User: The target is a putative nucleic acid-binding protein with a PIN domain, from Thermococcus.

Target: MDRVMIDSNVILKHLFGEWNISELLALTEPYYNDIVYSEVLYLIIRNETGERPFTLKKKPELVVKSSPALKPALRLFEVLNYSPISEHTLWEAEGLIESYGLLPGDAIILANCIEMGLDALLTWDSDILRLNGEIPKCRITTPAEYLQSL

Starting binder: MKIDEEELLKDFLKAVGDPDDTDKEFIRKLRRLIKKVKKEIREGSDPVLNFAVAVARDPEMAKELKKRRKRRKQ

A model of the two together, with the target as the first chain:
Amino acid sequence: MDRVMIDSNVILKHLFGEWNISELLALTEPYYNDIVYSEVLYLIIRNETGERPFTLKKKPELVVKSSPALKPALRLFEVLNYSPISEHTLWEAEGLIESYGLLPGDAIILANCIEMGLDALLTWDSDILRLNGEIPKCRITTPAEYLQSL
Amino acid sequence: MKIDEEELLKDFLKAVGDPDDTDKEFIRKLRRLIKKVKKEIREGSDPVLNFAVAVARDPEMAKELKKRRKRRKQ
């Protein structure tokens, strides 16, 4: 059974009813890391409040008020495996930024996938998908393409 | 929270895109697995997601689901 890193947008599409993750969970060993966790929760807060980042920083009571909306995401993370980020992960991410121009969050997600020896990174992001075939030992595919290849 | 076994079975099949309930052996195995794991699903959690993980951890069920996926693609 493949060990796969789940990008934030895969989790978000599930939570917003755009693509159901359940078959993927039944057929893989799925992982997430700190970046994925943070990005998912932040986007839910943004979506729930409708506020700009500046406003959320100045009015933490809005973040507290929106926190019940986090519960479905937290329940999903409970069934995923945590992939710890190390200092070595950060050094590898720097190399990915320099080589491929990945933004730091994406670079850390991909570096963590590579360092942990995961079989694939699953994402809907076309900017990351274009690196498929450039990274030895790590497939980069959409979740749908991954399931079709089984 | 009490888990309705037949509702969980129906919701899982819908969630994985495998609505064919005519394979009586497959459905019987799913029901057996639900009965085995339903007490381990924490209150307030998502029953379908937890059951999907239980399927992944059962090598025979995961293999059967994979086979059924291949047949749907024909």

Advisor: All structures and effects described here come from computational prediction, not from measurement.

User: What happens with N50H and L65Q? Binder N50 grazes target V79, and L65 rests on target L27.

Advisor: Predicted affinity is lower, so the starting design remains the baseline. H50 settles against V79, but Q65 only brushes target A26 and L27, and binder V55, K66 and K73 lose packing. A polar amide is probably a poor partner for leucine, though the changes are not tested separately.

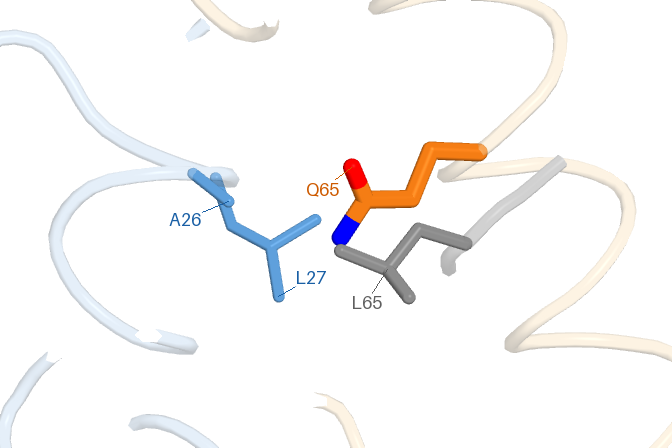
L65Q near target A26 and L27, with the old side chain gray, the new one orange and target residues blue. Throughout, dashed lines are the polar contacts of just the one model drawn; the text goes by what most predictions agree on, which may be fewer bonds.

User: How about A15V, A56I, L65V and R69L? Binder A15 skims target N20, S22 and E23, A56 touches M1 and A26, and L65 touches L27. R69 salt-bridges to E23 and hydrogen-bonds to the L147 backbone.

Advisor: This mutant is predicted to bind far more weakly, and no reliable complex emerges. Leucine cannot make the polar bonds of R69, which may matter, but any of the changes could contribute.

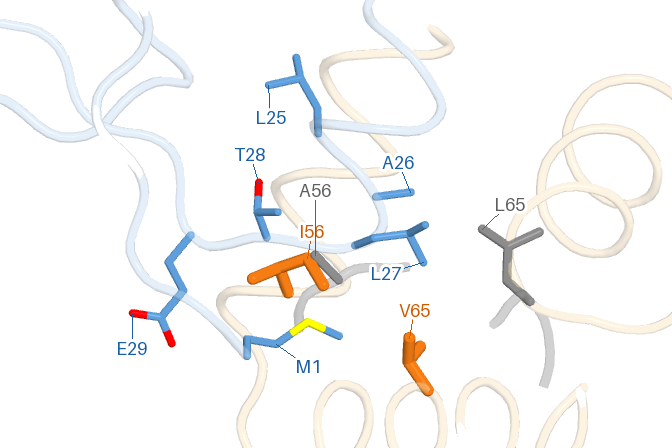
A56I and L65V beside target M1, A26 and L27.

User: And A15F, S45A and A56P? Besides those same two alanines, this replaces binder S45, which lightly touches target R75.

Advisor: Predicted binding is sharply reduced, with no dependable pose. Proline lacks the backbone NH that a helix needs, so P56 may distort binder helix 3. The bulk of F15 is another suspect.

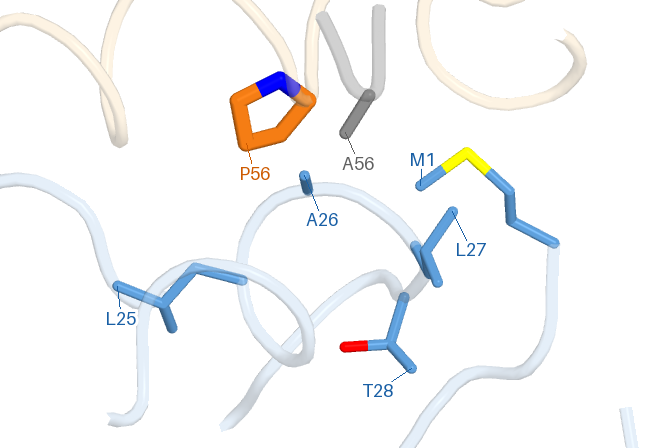
A56P near target M1 and A26.

User: What about A15L, N50D, A52V and K70A? Binder A52 sits against target S22, L25 and A26. A15, N50 and K70 make only glancing contacts, K70 with target L150.

Advisor: It underperforms badly in silico. V52 keeps the same partners, L15 and D50 remain marginal, and A70 leaves the target. Binder F12 and V55 lose target A26, and L49 loses L76. Perhaps the branched valine props the helices apart, although it is not isolated.

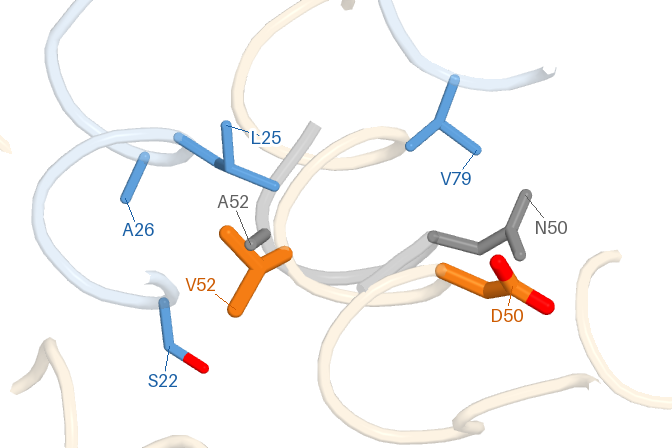
A52V and N50D with target S22, L25, A26 and V79.

User: What do R57K, A62R and K73R do? Binder R57 has no lasting contact, A62 brushes target M1, A26 and L27, and K73 lies on Q148 and hydrogen-bonds to its backbone.

Advisor: Predicted affinity is higher, and this becomes the baseline. R62 lies against M1 and L27, R73 bonds to the backbones of both Q148 and L150, and K57 stays uninvolved. Arginine's long stem can cover hydrophobic surface while its tip offers several hydrogen-bond donors, so either new arginine could be helping.

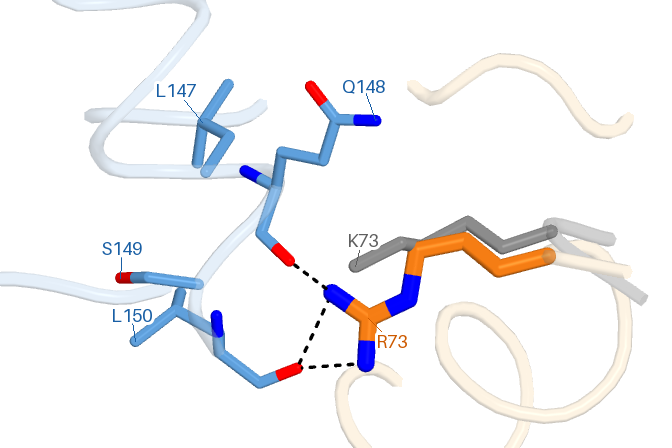
K73R beside target L147 through L150.

User: Suppose we make F12L and R62E. Binder F12 leans on target A26, and R62 on M1 and L27.

Advisor: That is expected to reduce affinity greatly, and the complex cannot be placed with confidence. Glutamate shortens the side chain and reverses its charge on an acid-rich target, which may be unfavorable. Shrinking F12 could also loosen the binder's packing.

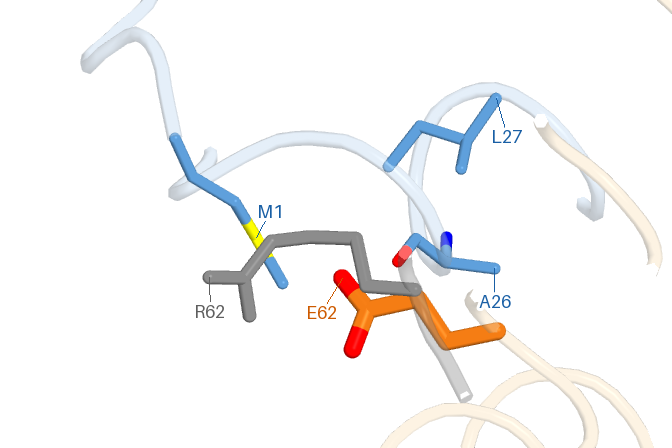
R62E near target M1, A26 and L27.

User: What if R62E comes with E43V, V53I and R73K? Binder E43 bonds to target R75 through its backbone, V53 touches L25 and V79, and R73 bonds to the Q148 and L150 backbones.

Advisor: Predicted affinity is again much lower, without a credible pose. Sharing R62E with the previous mutant adds to the suspicion against it, but does not clear the other changes.

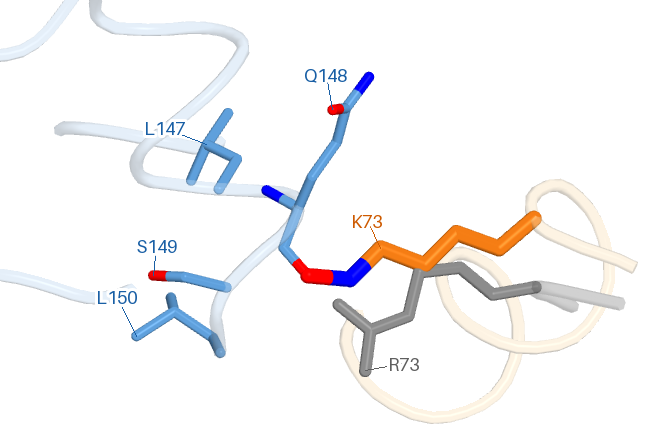
R73K alongside target L147 through L150.

User: How do R28K, S45N, R62A and R73K fare? Binder R28 makes no regular contact, S45 now rests on target R75, and both other arginines revert to their starting residues.

Advisor: The mutant is predicted to bind more weakly. A62 barely reaches M1 and L27, K73 keeps the bond to Q148 but not L150, N45 only skims R75 and E78, and K28 stays clear. This fits the idea that at least one of the arginines supplied the earlier gain.

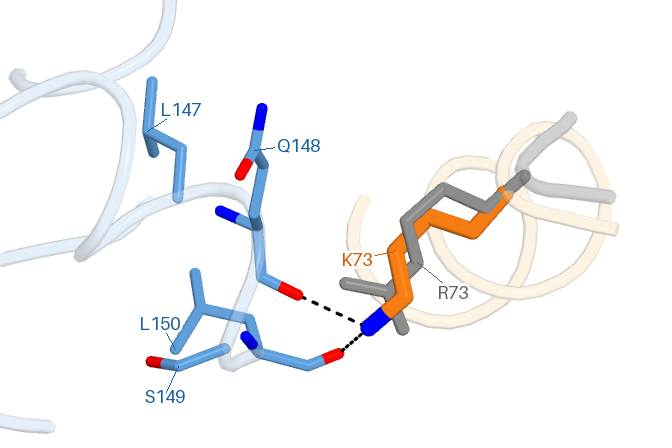
R73K next to target Q148 and L150.

User: What about V16S and K70R? Binder V16 touches target E23, and K70 lies against L150.

Advisor: Predicted binding is greatly reduced. S16 still touches E23, but R70 only grazes L150, and binder K66 loses that residue too. Less hydrophobic cover at either site may contribute, though such modest shifts hardly explain so large a drop.

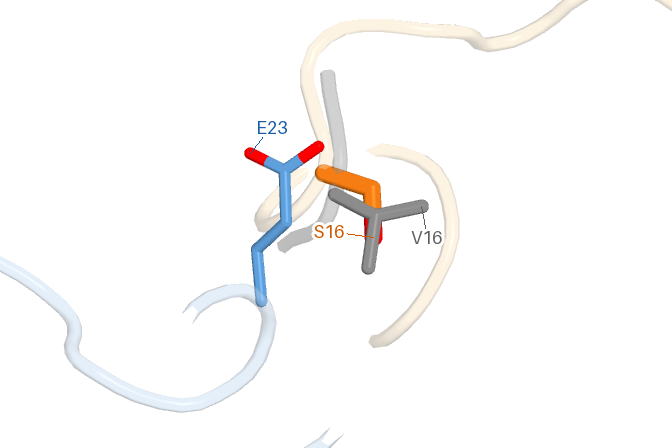
V16S with target E23.

User: And L65F with R73A? Binder L65 contacts target L27, while R73 holds the backbone at Q148 and L150.

Advisor: The pair underperforms the baseline in silico. Neither new residue keeps a steady contact, and binder R62 slips off L27. Alanine cannot replace arginine's hydrogen bonds, and the rigid phenyl ring may fit poorly where an aliphatic side chain sat.

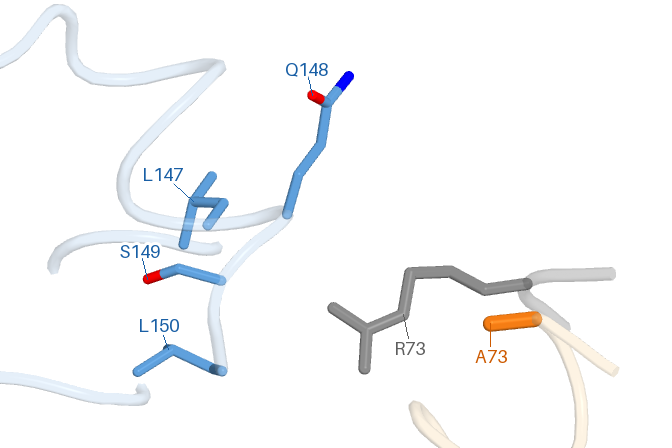
R73A near target L147 through L150.

User: What comes of R32A and R69T? Binder R32 has no stable contact. R69 packs against target E23 and L147, with a salt bridge to the first and a hydrogen bond to the backbone of the second.

Advisor: This mutant is predicted to bind more tightly and takes over as the baseline. T69 hydrogen-bonds to E23 and touches L27 and L147, while binder R73 now salt-bridges to E23 and lies on L147. A small polar residue may make room for R73 while still bonding to E23, which the earlier leucine could not do. A32 stays off the target, but an indirect contribution is possible.

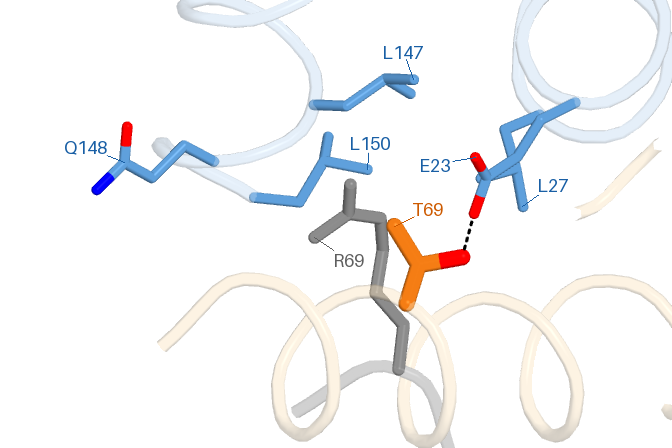
R69T among target E23, L27 and L147.

User: How about D18L, A56Q, K63E and L65V? Binder D18 and K63 have no consistent contacts, A56 touches target A26, and L65 touches L27.

Advisor: Predicted binding is improved, and the baseline takes on all four. Q56 spans target M1, A26 and T28, V65 keeps L27, and L18 and E63 stay off the interface. Binder R42, E43 and S45 also gain contacts with target R75, as G44 loses its bond there. Flexible, helix-friendly glutamine may suit this partly polar patch better than isoleucine or proline, though the credit cannot be divided. L65V, present in an earlier weak mutant, is evidently tolerated here.

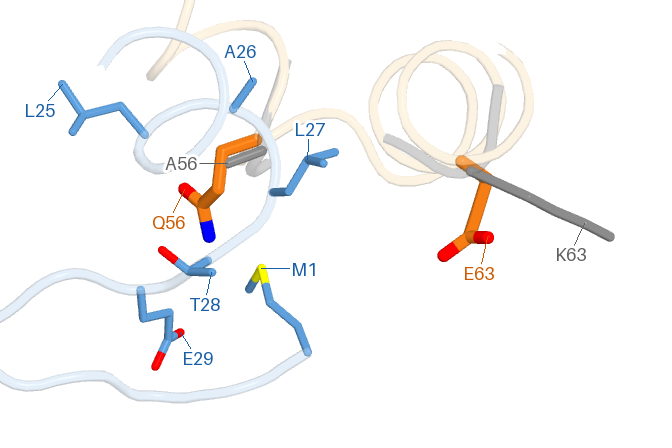
A56Q and K63E, shown with target M1, A26 and T28.

User: What do K39H, S45D and N50K do? Binder K39 has no persistent contact, S45 rests on target R75, and N50 brushes V79.

Advisor: Predicted binding is essentially unchanged, so the baseline stays. D45 forms a salt bridge with R75 but also sits near target E78, and the attraction and repulsion may cancel. K50 remains marginal and H39 stays clear.

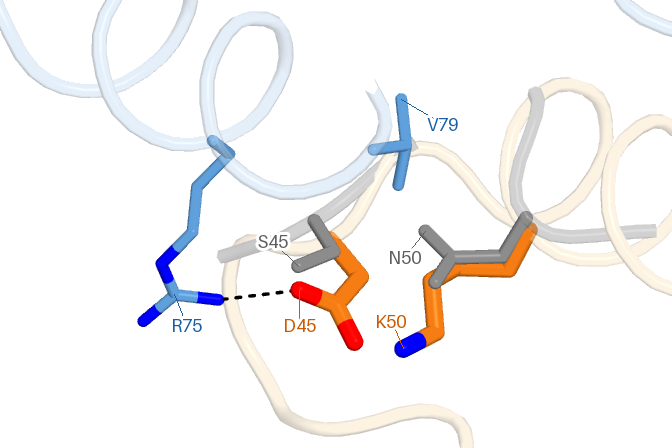
S45D and N50K with target R75 and V79.

User: Consider E43Q, L49Y, A52H and R62E. Binder L49 touches target H14, S22 and L25, and A52 touches S22, L25 and A26. The E43 backbone bonds to R75, and R62 covers M1 and L27.

Advisor: Predicted affinity is far lower, and no trustworthy pose is found. Rings at 49 and 52 may overcrowd the center of the interface. R62E is present again, however, so the blame is uncertain.

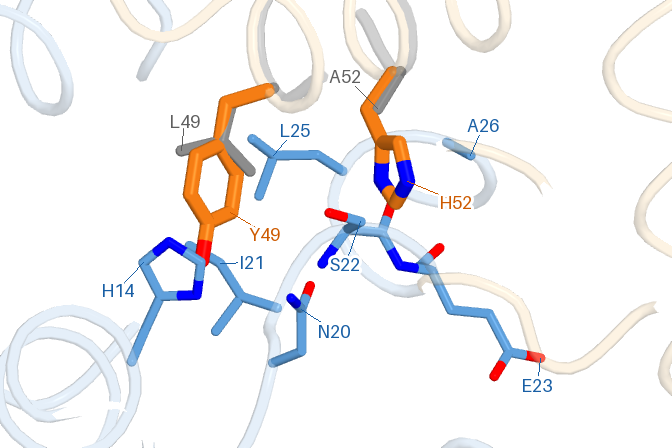
L49Y and A52H, laid onto the baseline's pose, near target H14, S22, L25 and A26.

User: And L49M, K66M and R73H? Binder L49 sits on target H14, S22 and L25, and K66 on L27. R73 salt-bridges to E23, bonds to the L147 backbone, and lies along L147 and Q148.

Advisor: These are expected to reduce affinity substantially. M49 keeps L25 but trades H14 and S22 for R75, L76 and V79, while M66 stays on L27. H73 hydrogen-bonds to E23 but loses the salt bridge and backbone bond. Histidine's shorter reach and mostly neutral ring may be costly, as may the shift at 49.

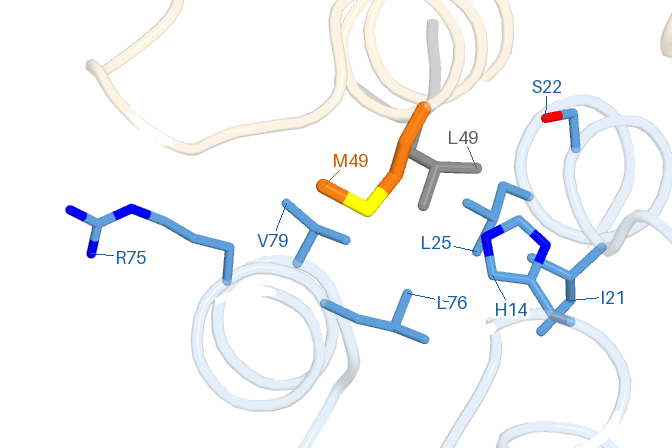
L49M among target H14, S22, L25, R75, L76 and V79.

User: What about V16T, R42V, K66Y and R73F? Binder V16 touches target S22 and E23, R42 lies on R75 and salt-bridges to E78, K66 touches L27, and R73 links E23 to L147.

Advisor: The mutant is predicted to bind much more weakly, with its placement left uncertain. Valine and phenylalanine cannot form the salt bridges to E78 and E23, a plausible cause, although the other changes may add to it.

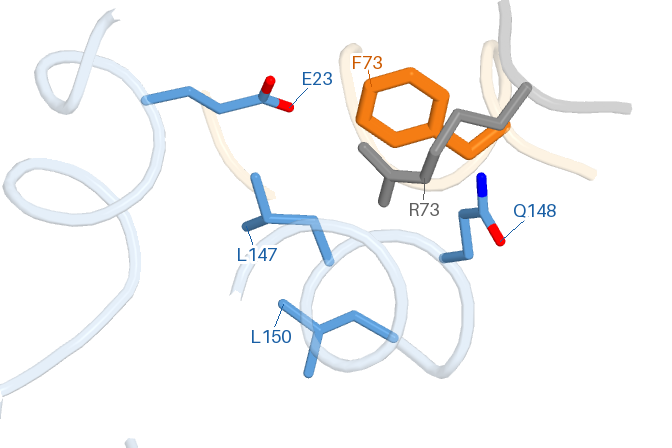
R73F near target E23, L147 and Q148.

User: How do V55I and K66Q compare? Binder V55 touches target A26, and K66 touches L27.

Advisor: Predicted affinity is about the same, and the baseline is kept. Both new residues retain those partners. This suggests that 55 has room for an extra carbon and that the charge at 66 is dispensable.

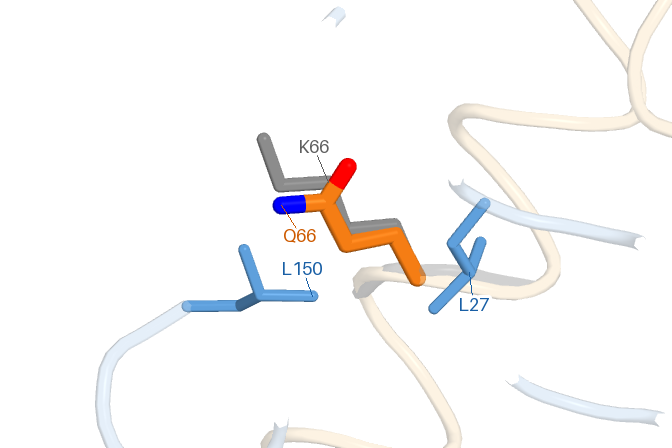
K66Q with target L27 and L150.

User: What happens with A15L and V65L? Binder A15 skims target N20 and S22, and V65 rests on L27.

Advisor: Predicted binding is reduced. L15 reaches N20 and L65 keeps L27, but binder V16 loses S22. The larger residue at 15 may displace its neighbor, which would fit the poor predictions for every mutant enlarging A15. The return to leucine at 65 could also contribute.

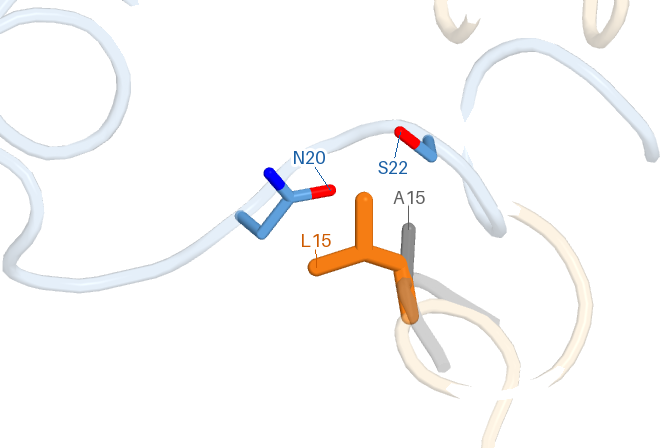
A15L beside target N20 and S22.

User: Which design comes out best, and what does this target want?

Advisor: The best is the current baseline, which carries D18L, R32A, A56Q, R57K, A62R, K63E, L65V, R69T and K73R. Its modelled interface is confident, and its predicted affinity is much higher than at the start.

Final binder: MKIDEEELLKDFLKAVGLPDDTDKEFIRKLRALIKKVKKEIREGSDPVLNFAVAVQKDPEMREEVKKRTKRRRQ

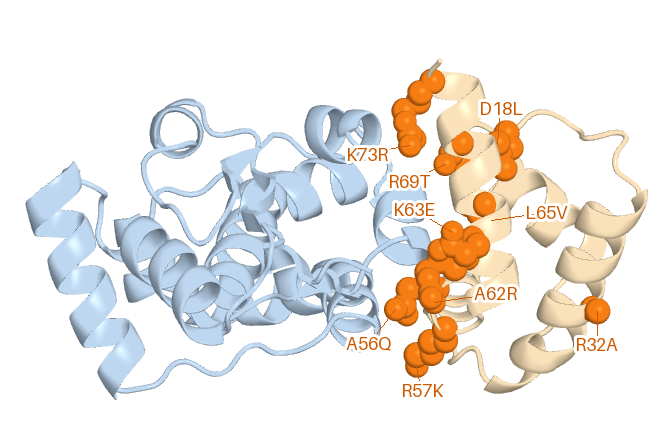
The whole final complex, with the target pale blue, the binder pale orange and side chains that differ from the start as orange spheres.

The predictions favor a compact hydrophobic center on the target's S22 to L27 stretch and nearby V79. Binder L49, A52, V53 and V55 supply it, with V16 alongside and an aliphatic V65 on target L27. Longer side chains, Q56 and R62, cover the edge around target M1.

Around that center, they favor positive charges facing the target's acids: binder R42 at E78, and R72 and R73 at E23. R73 also bonds to the target's L147 backbone, with a small, polar T69 nearby. Binder positions 55 and 66 appear to allow some variation.

The changes to avoid, judging by the predictions, are larger residues at binder 15 or 52, proline at 56, glutamate at 62, polar or aromatic residues at 65, and replacing V16, L49 or R73. An acid aimed at target R75 brings no evident gain, perhaps because E78 is so close. Every mutant combines changes, so these preferences are inferred from patterns and none is established alone.